# Side-chain recognition between a minibinder and a four helix bundle protein

The target is a four helix bundle protein.

Target sequence: MIKTVKDLIVYTLTYTLAMEIFEITKKFPKEEKYSLTDQIRRSSRSANINIREGNAKRKYENVFIRHLVDSIGSSEETRGWLEFAKDCKYITNDEFTSLDNRYEEVGAMLNSLINKWHTFTPLISKVKPLTSNV

Starting binder sequence: SSPEEDALYDLLVERMSEALDKYGDNPKLQKIAQEMENFVLYGSTGPHDEVIAQIKSLLKKIEEFEKSMQ

Predicted structure:
């Protein structure tokens, strides 16, 4: 079965989270439009897009891992913006807890993948690529 | 990840490395190695019990392959 980036659980989780961030930020005050709202939408989307870009380049271990690390960074940035949104009363504590816990899960997933991929990399040169059209 | 998962994964890496060093061009082994790559990328972030089961399945496949070569 041919696998794509959409078969990565952490990709679909960060996509869903980014869309949830988009929806909940619609209720944020207009004065946040070019600050908190813009920043949290950017960081939540960046967490997802780094996974997609890294997956496309995963043949190069250092590039793949760097993008996964950048996704961790963007996920942590998003958690920071969520804390401001909670403390400014733009979201409820329940909304914050739900989103924050799922971003924590994203970080754990990415760390696990980074560690296993790094350990697997010495074997990559010994594994023949599947070549059907060359 | 749990201490059990980490220990099993380290064993899987060790056993695959040893098998590839000895039999690397063998098509059956290469298929198992490709399954391991798919597991690491797509399966290793899944639920704990499923991760453990997939590691054990790969270890068994390597063992059965090696027995077939004796």
């Amino acid at each position: 079965m041919i696998k794509t980036v959409k078969d990565l659980i952490v990709y679909t989780l960060t996509y869903t989270l980014a869309m949830e961030i988009f929806e909940i930020t619609k209720k944020f005050p207009k004065e946040e439009k070019y600050s908190l709202t813009d920043q949290i939408r950017r960081s939540s989307r960046s967490a997802n897009i780094n996974i997609r870009e890294g997956n496309a380049k995963r043949k190069y271990e250092n590039v793949f891992i760097r993008h996964l690390v950048d996704s961790i960074g963007s996920s942590e940035e998003t958690r920071g913006w969520l804390e401001f949104a909670k403390d400014c009363k733009y979201i409820t504590n329940d909304e914050f807890t739900s989103l924050d816990n799922r971003y924590e899960e994203v970080g754990a997933m990415l760390n696990s993948l980074i560690n296993k991929w790094h350990t697997f990399t010495p074997l990559i040169s010994k594994v023949k690529p599947l070549t059907s059209n060359v | 990840s749990s201490p059990e998962e980490d220990a099993l994964y380290d064993l899987l890496v060790e056993r695959m490395s040893e098998a590839l060093d000895k039999y690397g061009d063998n098509p059956k082994l290469q298929k198992i190695a490709q399954e391991m790559e798919n597991f690491v990328l797509y399966g290793s972030t899944g639920p704990h019990d499923e991760v453990i089961a997939q590691i054990k399945s790969l270890l068994k496949k390597i063992e059965e392959f090696e027995k077939s070569m004796q």

All structures and binding outcomes described here are computational predictions, not measurements.

## Helix 2 and the target's nonpolar patch

Round 1 tries D25W/M36F, and predicted binding is essentially unchanged. On the binder's helix 2, F36 meets target F120 and L123 just as methionine does, while loop residue W25 gives up the aspartate's salt bridge to target K128. The starting design remains the incumbent, the best so far and the basis for the next round.

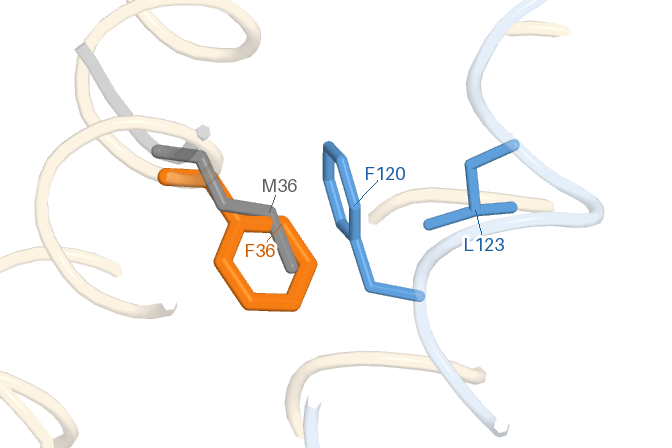
M36F beside target F120 and L123, with the old side chain gray, the new one orange and target residues blue. These views use one predicted model apiece and draw its polar contacts as dashes; the discussion ignores those that don't recur across predictions.

Round 2, A33F/S44G, is predicted to bind more tightly and becomes the incumbent. Alanine on helix 2 reaches only target V127, whereas phenylalanine spans F120, L123, I124 and V127. In the following loop, glycine only grazes target K116, where serine had rested. Burying more nonpolar surface plausibly explains the gain, though neither substitution is tested alone.

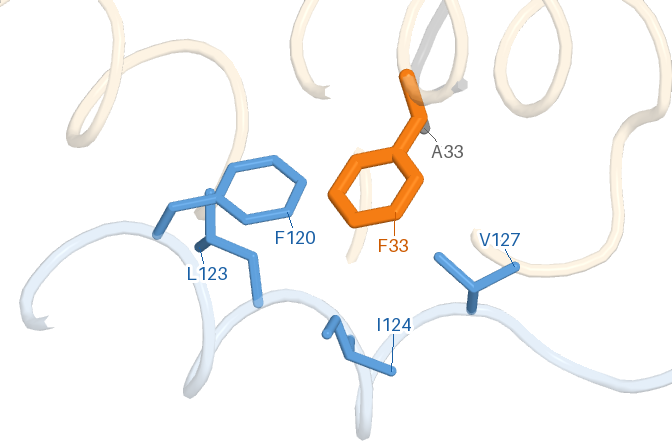
A33F with target F120, L123, I124 and V127.

With M16I/E37D in round 3, the modelled interaction gets much weaker. Isoleucine on helix 1 scarcely reaches methionine's partner, target L123. Aspartate keeps target F120 but loses W117; since the charge is conserved, side-chain length may matter here.

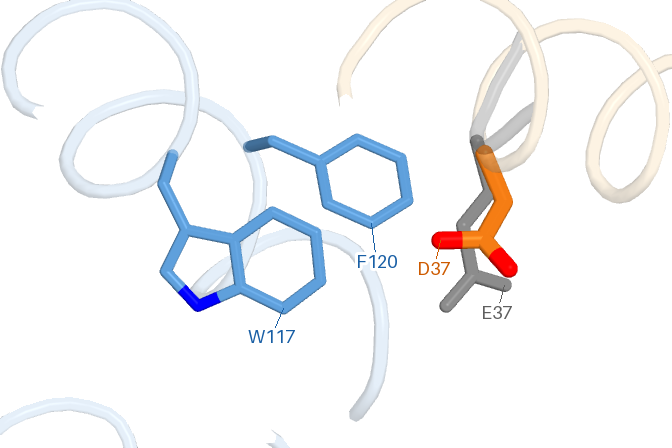
E37D with target W117 and F120.

Round 4 enlarges two helix 2 rings through F33W/F39W, and predicted binding is far weaker. W39 settles against target K116, but the binder's E5 loses its salt bridge to that lysine. Binder positions 33 and 36 both lose target L123, suggesting that the added bulk disturbs the fit.

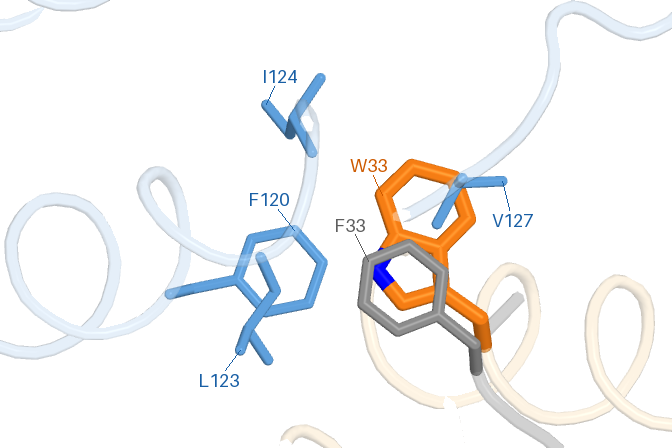
F33W with target F120, L123, I124 and V127.

The V13L/F33K/F39Y/L41D variant of round 5 is predicted to bind far more weakly. No reliable pose emerges, so its contacts are unknown. A likely cost is placing charges where F33 covered the nonpolar patch and L41 lay against target R58, F64 and W117.

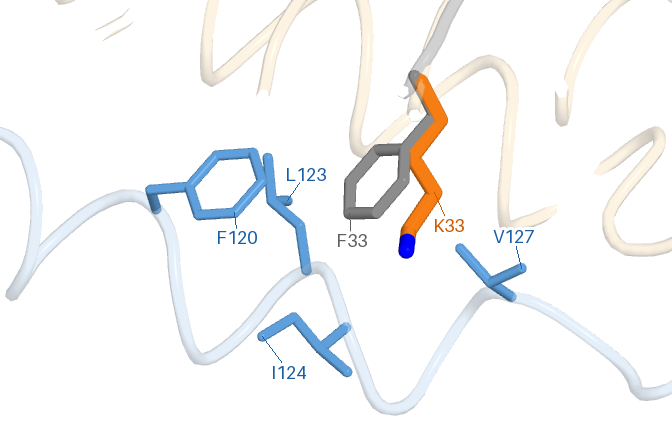
F33K, overlaid on the incumbent's pose, with target F120, L123, I124 and V127.

## Around target K116 and W117

Round 6 introduces E5Y/Y9E/E37V/Y42E, and predicted binding weakens greatly. On helix 1, the salt bridge to target K116 passes from position 5 to 9, while the original Y9 hydrogen bonds to target T119 and the K116 backbone disappear. V37 hardly reaches target W117, and E42 trades target K3, D7 and L8 for I2. Any of these losses could contribute.

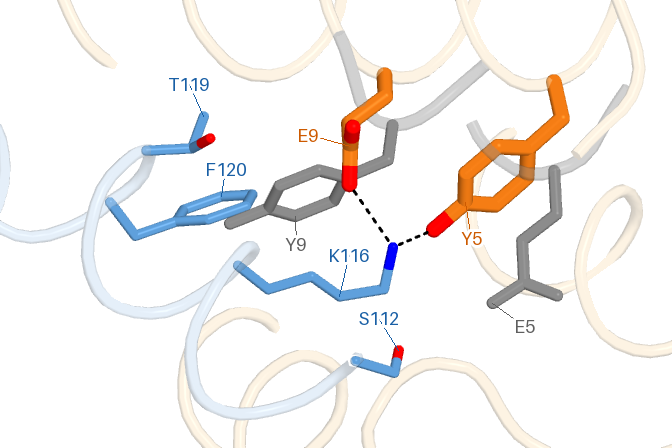
Y9E and E5Y with target S112, K116, T119 and F120.

Round 7 introduces K31A/V40I/H48S/S57D, and the modelled interaction gets stronger, so all four substitutions enter the incumbent. Position 31 on helix 2 and positions 48 and 57 on helix 3 make no lasting target contact before or after. I40 retains valine's partners, target K116, W117 and F120, and neighboring L41 gains target L8. The extra carbon may fill the site better, but the contacts cannot assign the credit.

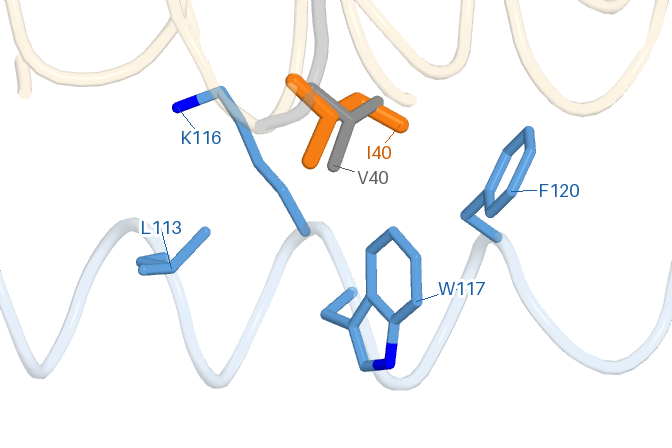
V40I with target L113, K116, W117 and F120.

After F33D/L41F in round 8, predicted binding is much weaker. Of the target's nonpolar patch, aspartate retains only F120. F41 picks up target N55 and L113 but leaves W117, and binder Y42 loses target L8. A carboxylate is costly to bury, and the new ring may also be too large for leucine's site.

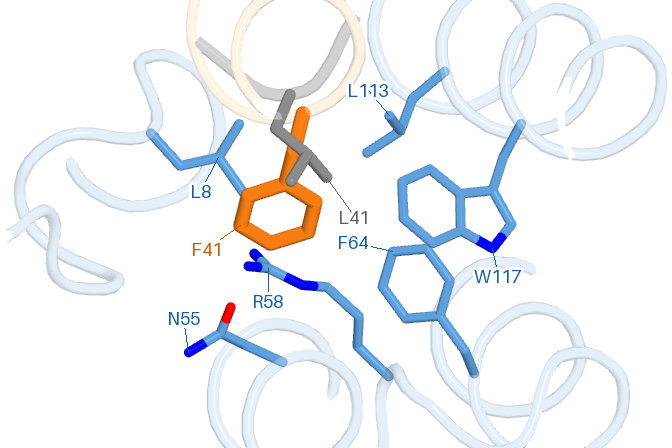
L41F with target L8, N55, R58, F64, L113 and W117.

## The stretch from target L123 to V127

Round 9, L11E/S17E/Q30K/F33L, leaves predicted binding about the same, and the incumbent stays. Leucine covers the patch except for target I124. On helix 1, E17 replaces serine's hydrogen bond to target K126 with a salt bridge and also meets L123. K30 keeps target V127, and position 11 remains out of contact. Small gains and losses may cancel.

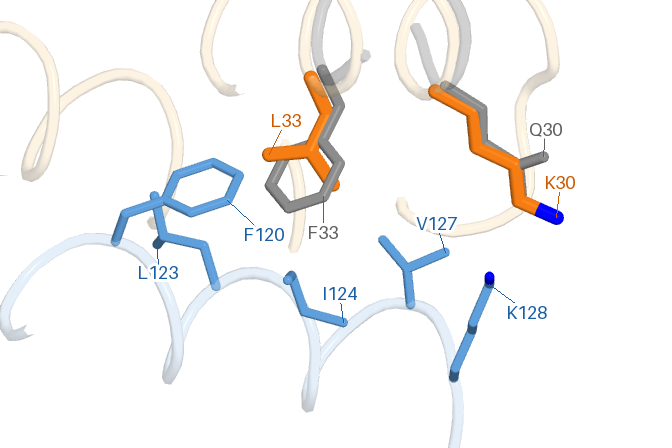
F33L and Q30K with target F120, L123, I124, V127 and K128.

In round 10, V13T/S17V on helix 1 is predicted to bind more weakly. Threonine still touches target L123 but brings a hydroxyl to a nonpolar contact. V17 lies against target L123 and K126 without serine's hydrogen bond to the lysine. Either reversal of polarity could be responsible.

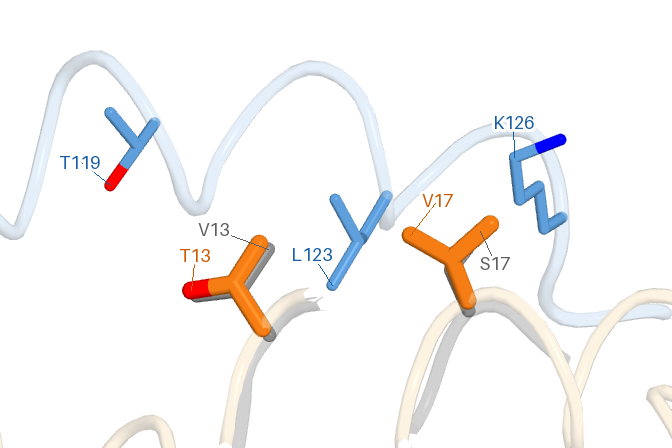
S17V and V13T with target T119, L123 and K126.

## Helix 2 and the following loop

V13K/L41R/Y42F/G46P makes the modelled interaction far weaker in round 11, with no dependable pose. Positive charges replace nonpolar contacts with target L123 and W117, and R41 might repel target R58. Proline could also strain the binder's loop.

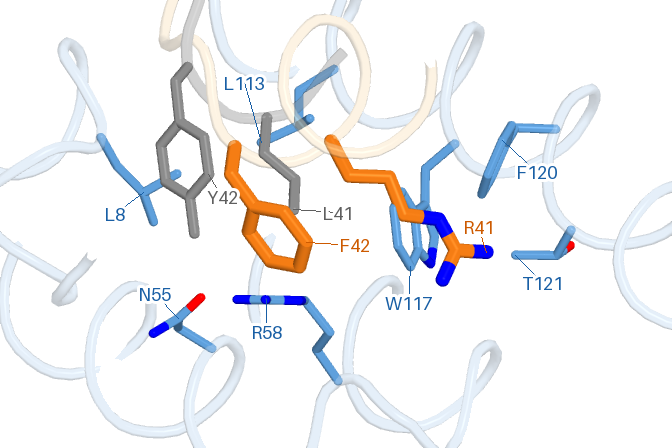
L41R and Y42F, overlaid on the incumbent's pose, near target L8, R58, W117 and F120.

Round 12 tests E5I/F33I/E37N/I40K, for which predicted binding is much weaker. The pose is too uncertain to read contacts from. However, I5 cannot form glutamate's salt bridge to target K116, and K40 brings a positive charge to a site between that lysine and target W117 and F120, probably a poor match.

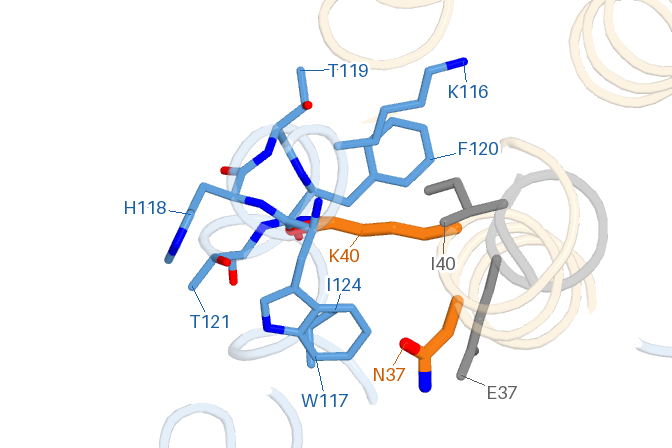
I40K and E37N near target K116, W117 and F120.

With L11E/S17E/F33D/T45Q, the round 13 design is predicted to bind more weakly. D33 keeps target F120 and V127 but loses L123 and I124. E17 contacts target L123 and K126 without a salt bridge, Q45 preserves threonine's contacts with target M109 and L113, and E11 stays clear. Round 9 tolerates L11E/S17E, so suspicion falls mainly on the aspartate.

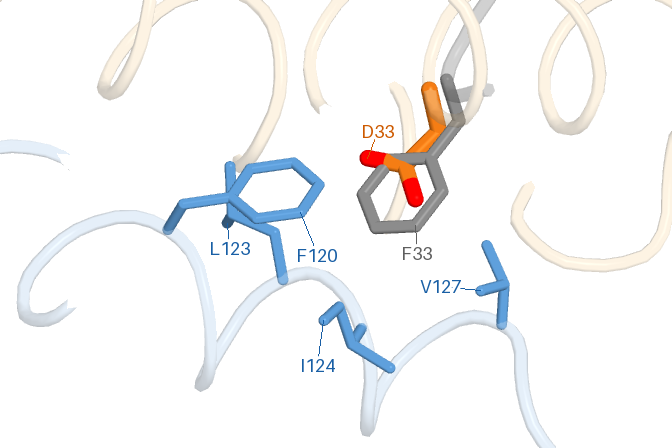
F33D with target F120, L123, I124 and V127.

Round 14 combines Y9F/D25G/E37R/Y42Q, and the modelled interaction weakens sharply. Lacking a hydroxyl, F9 loses the hydrogen bonds to target K116 and T119. R37 still lies on target W117 and F120 but approaches the like charge of R58. Q42 abandons tyrosine's partners for target I2, while G25 remains peripheral. Lost bonds, lost packing and repulsion may add up.

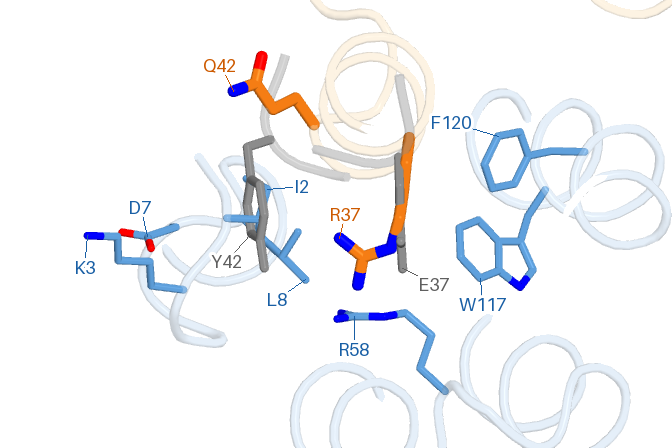
Y42Q and E37R with target I2, K3, D7, L8, R58, W117 and F120.

## The joint face of helices 1 and 2

For Y9F/V13I/D21S/E37L in round 15, predicted binding is weaker. I13 adds target T119 and F120 to L123, and L37 keeps target W117 and F120 while reaching V134. Yet the Y9 hydrogen bonds vanish, and S21 offers target K126 a hydrogen bond in place of a salt bridge. Broader packing apparently fails to repay these polar losses.

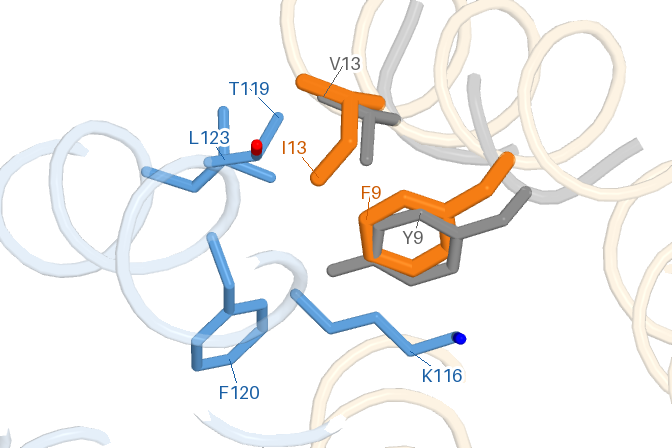
Y9F and V13I with target K116, T119, F120 and L123.

Round 16, E5N/L20D/F33I/G46Y, is predicted to bind far more weakly. N5 releases target K116, and I33 misses target I124 and V127. D20 leaves V127 too and forms a salt bridge with target K126, but binder S17 and D21 lose their bonds to that lysine. New contacts, from Y46 to target I9 and from E37 to target R58, seem insufficient compensation.

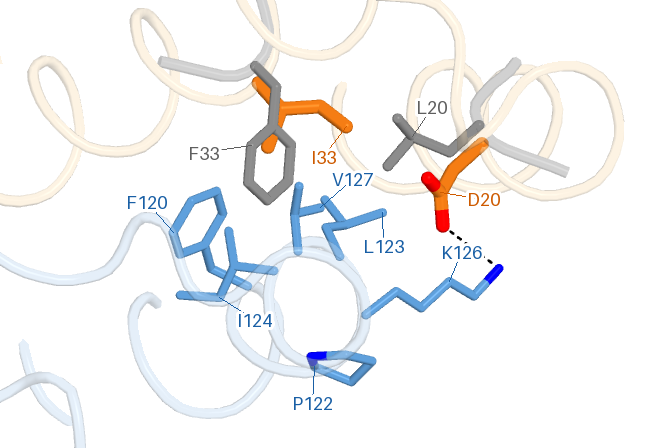
F33I and L20D with target F120, P122, L123, I124, K126 and V127.

In round 17, F33M/L41A makes the modelled interaction weaker. Methionine reaches the same partners as phenylalanine, whereas alanine keeps only target R58, losing L8, F64 and W117. This points toward the truncated leucine, although methionine may also fit less well.

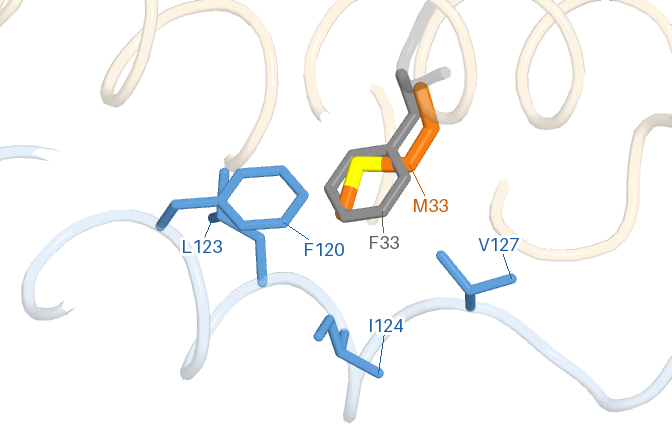
F33M with target F120, L123, I124 and V127.

## The interface as a whole

The best design is the incumbent from round 7, carrying K31A/A33F/V40I/S44G/H48S/S57D. It is predicted to bind far more tightly than the starting design, and its interface is modelled with confidence.

Final binder sequence: SSPEEDALYDLLVERMSEALDKYGDNPKLQAIFQEMENFILYGGTGPSDEVIAQIKDLLKKIEEFEKSMQ

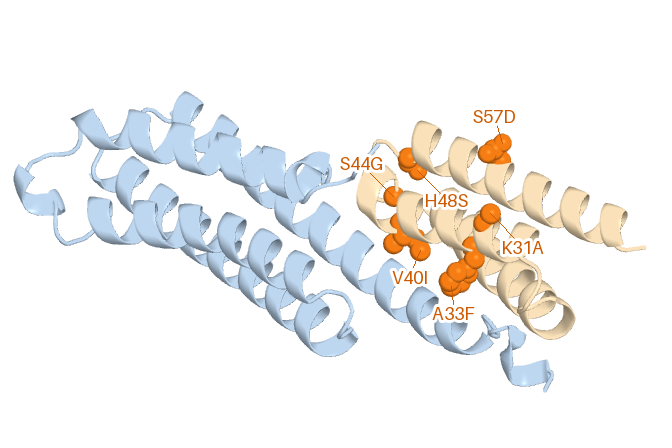
The final complex, with the target pale blue, the binder pale orange and side chains that differ from the start as orange spheres.

The predictions favor a nonpolar core on binder helix 2: phenylalanine at 33 across target F120, L123, I124 and V127, isoleucine at 40 against target K116, W117 and F120, and leucine at 41 among target L8, R58, F64 and W117. Leucine at 33 is tolerated in one combination. Alongside, the binder's long E37 lies on target W117 and F120, Y42 covers target K3, D7 and L8, and the G44 backbone bonds to target K116.

On helix 1, they favor nonpolar V13 and M16 against target L123, flanked by polar anchors: acidic E5 and hydroxyl-bearing Y9 for target K116, and S17 and acidic D21 for target K126.

Designs are predicted to bind more weakly when they carry charge at 33, 40 or 41, tryptophan or isoleucine at 33, a shortened side chain at 37 or 41, or no hydroxyl at 9. Because every round combines substitutions, these preferences for individual positions remain inferences.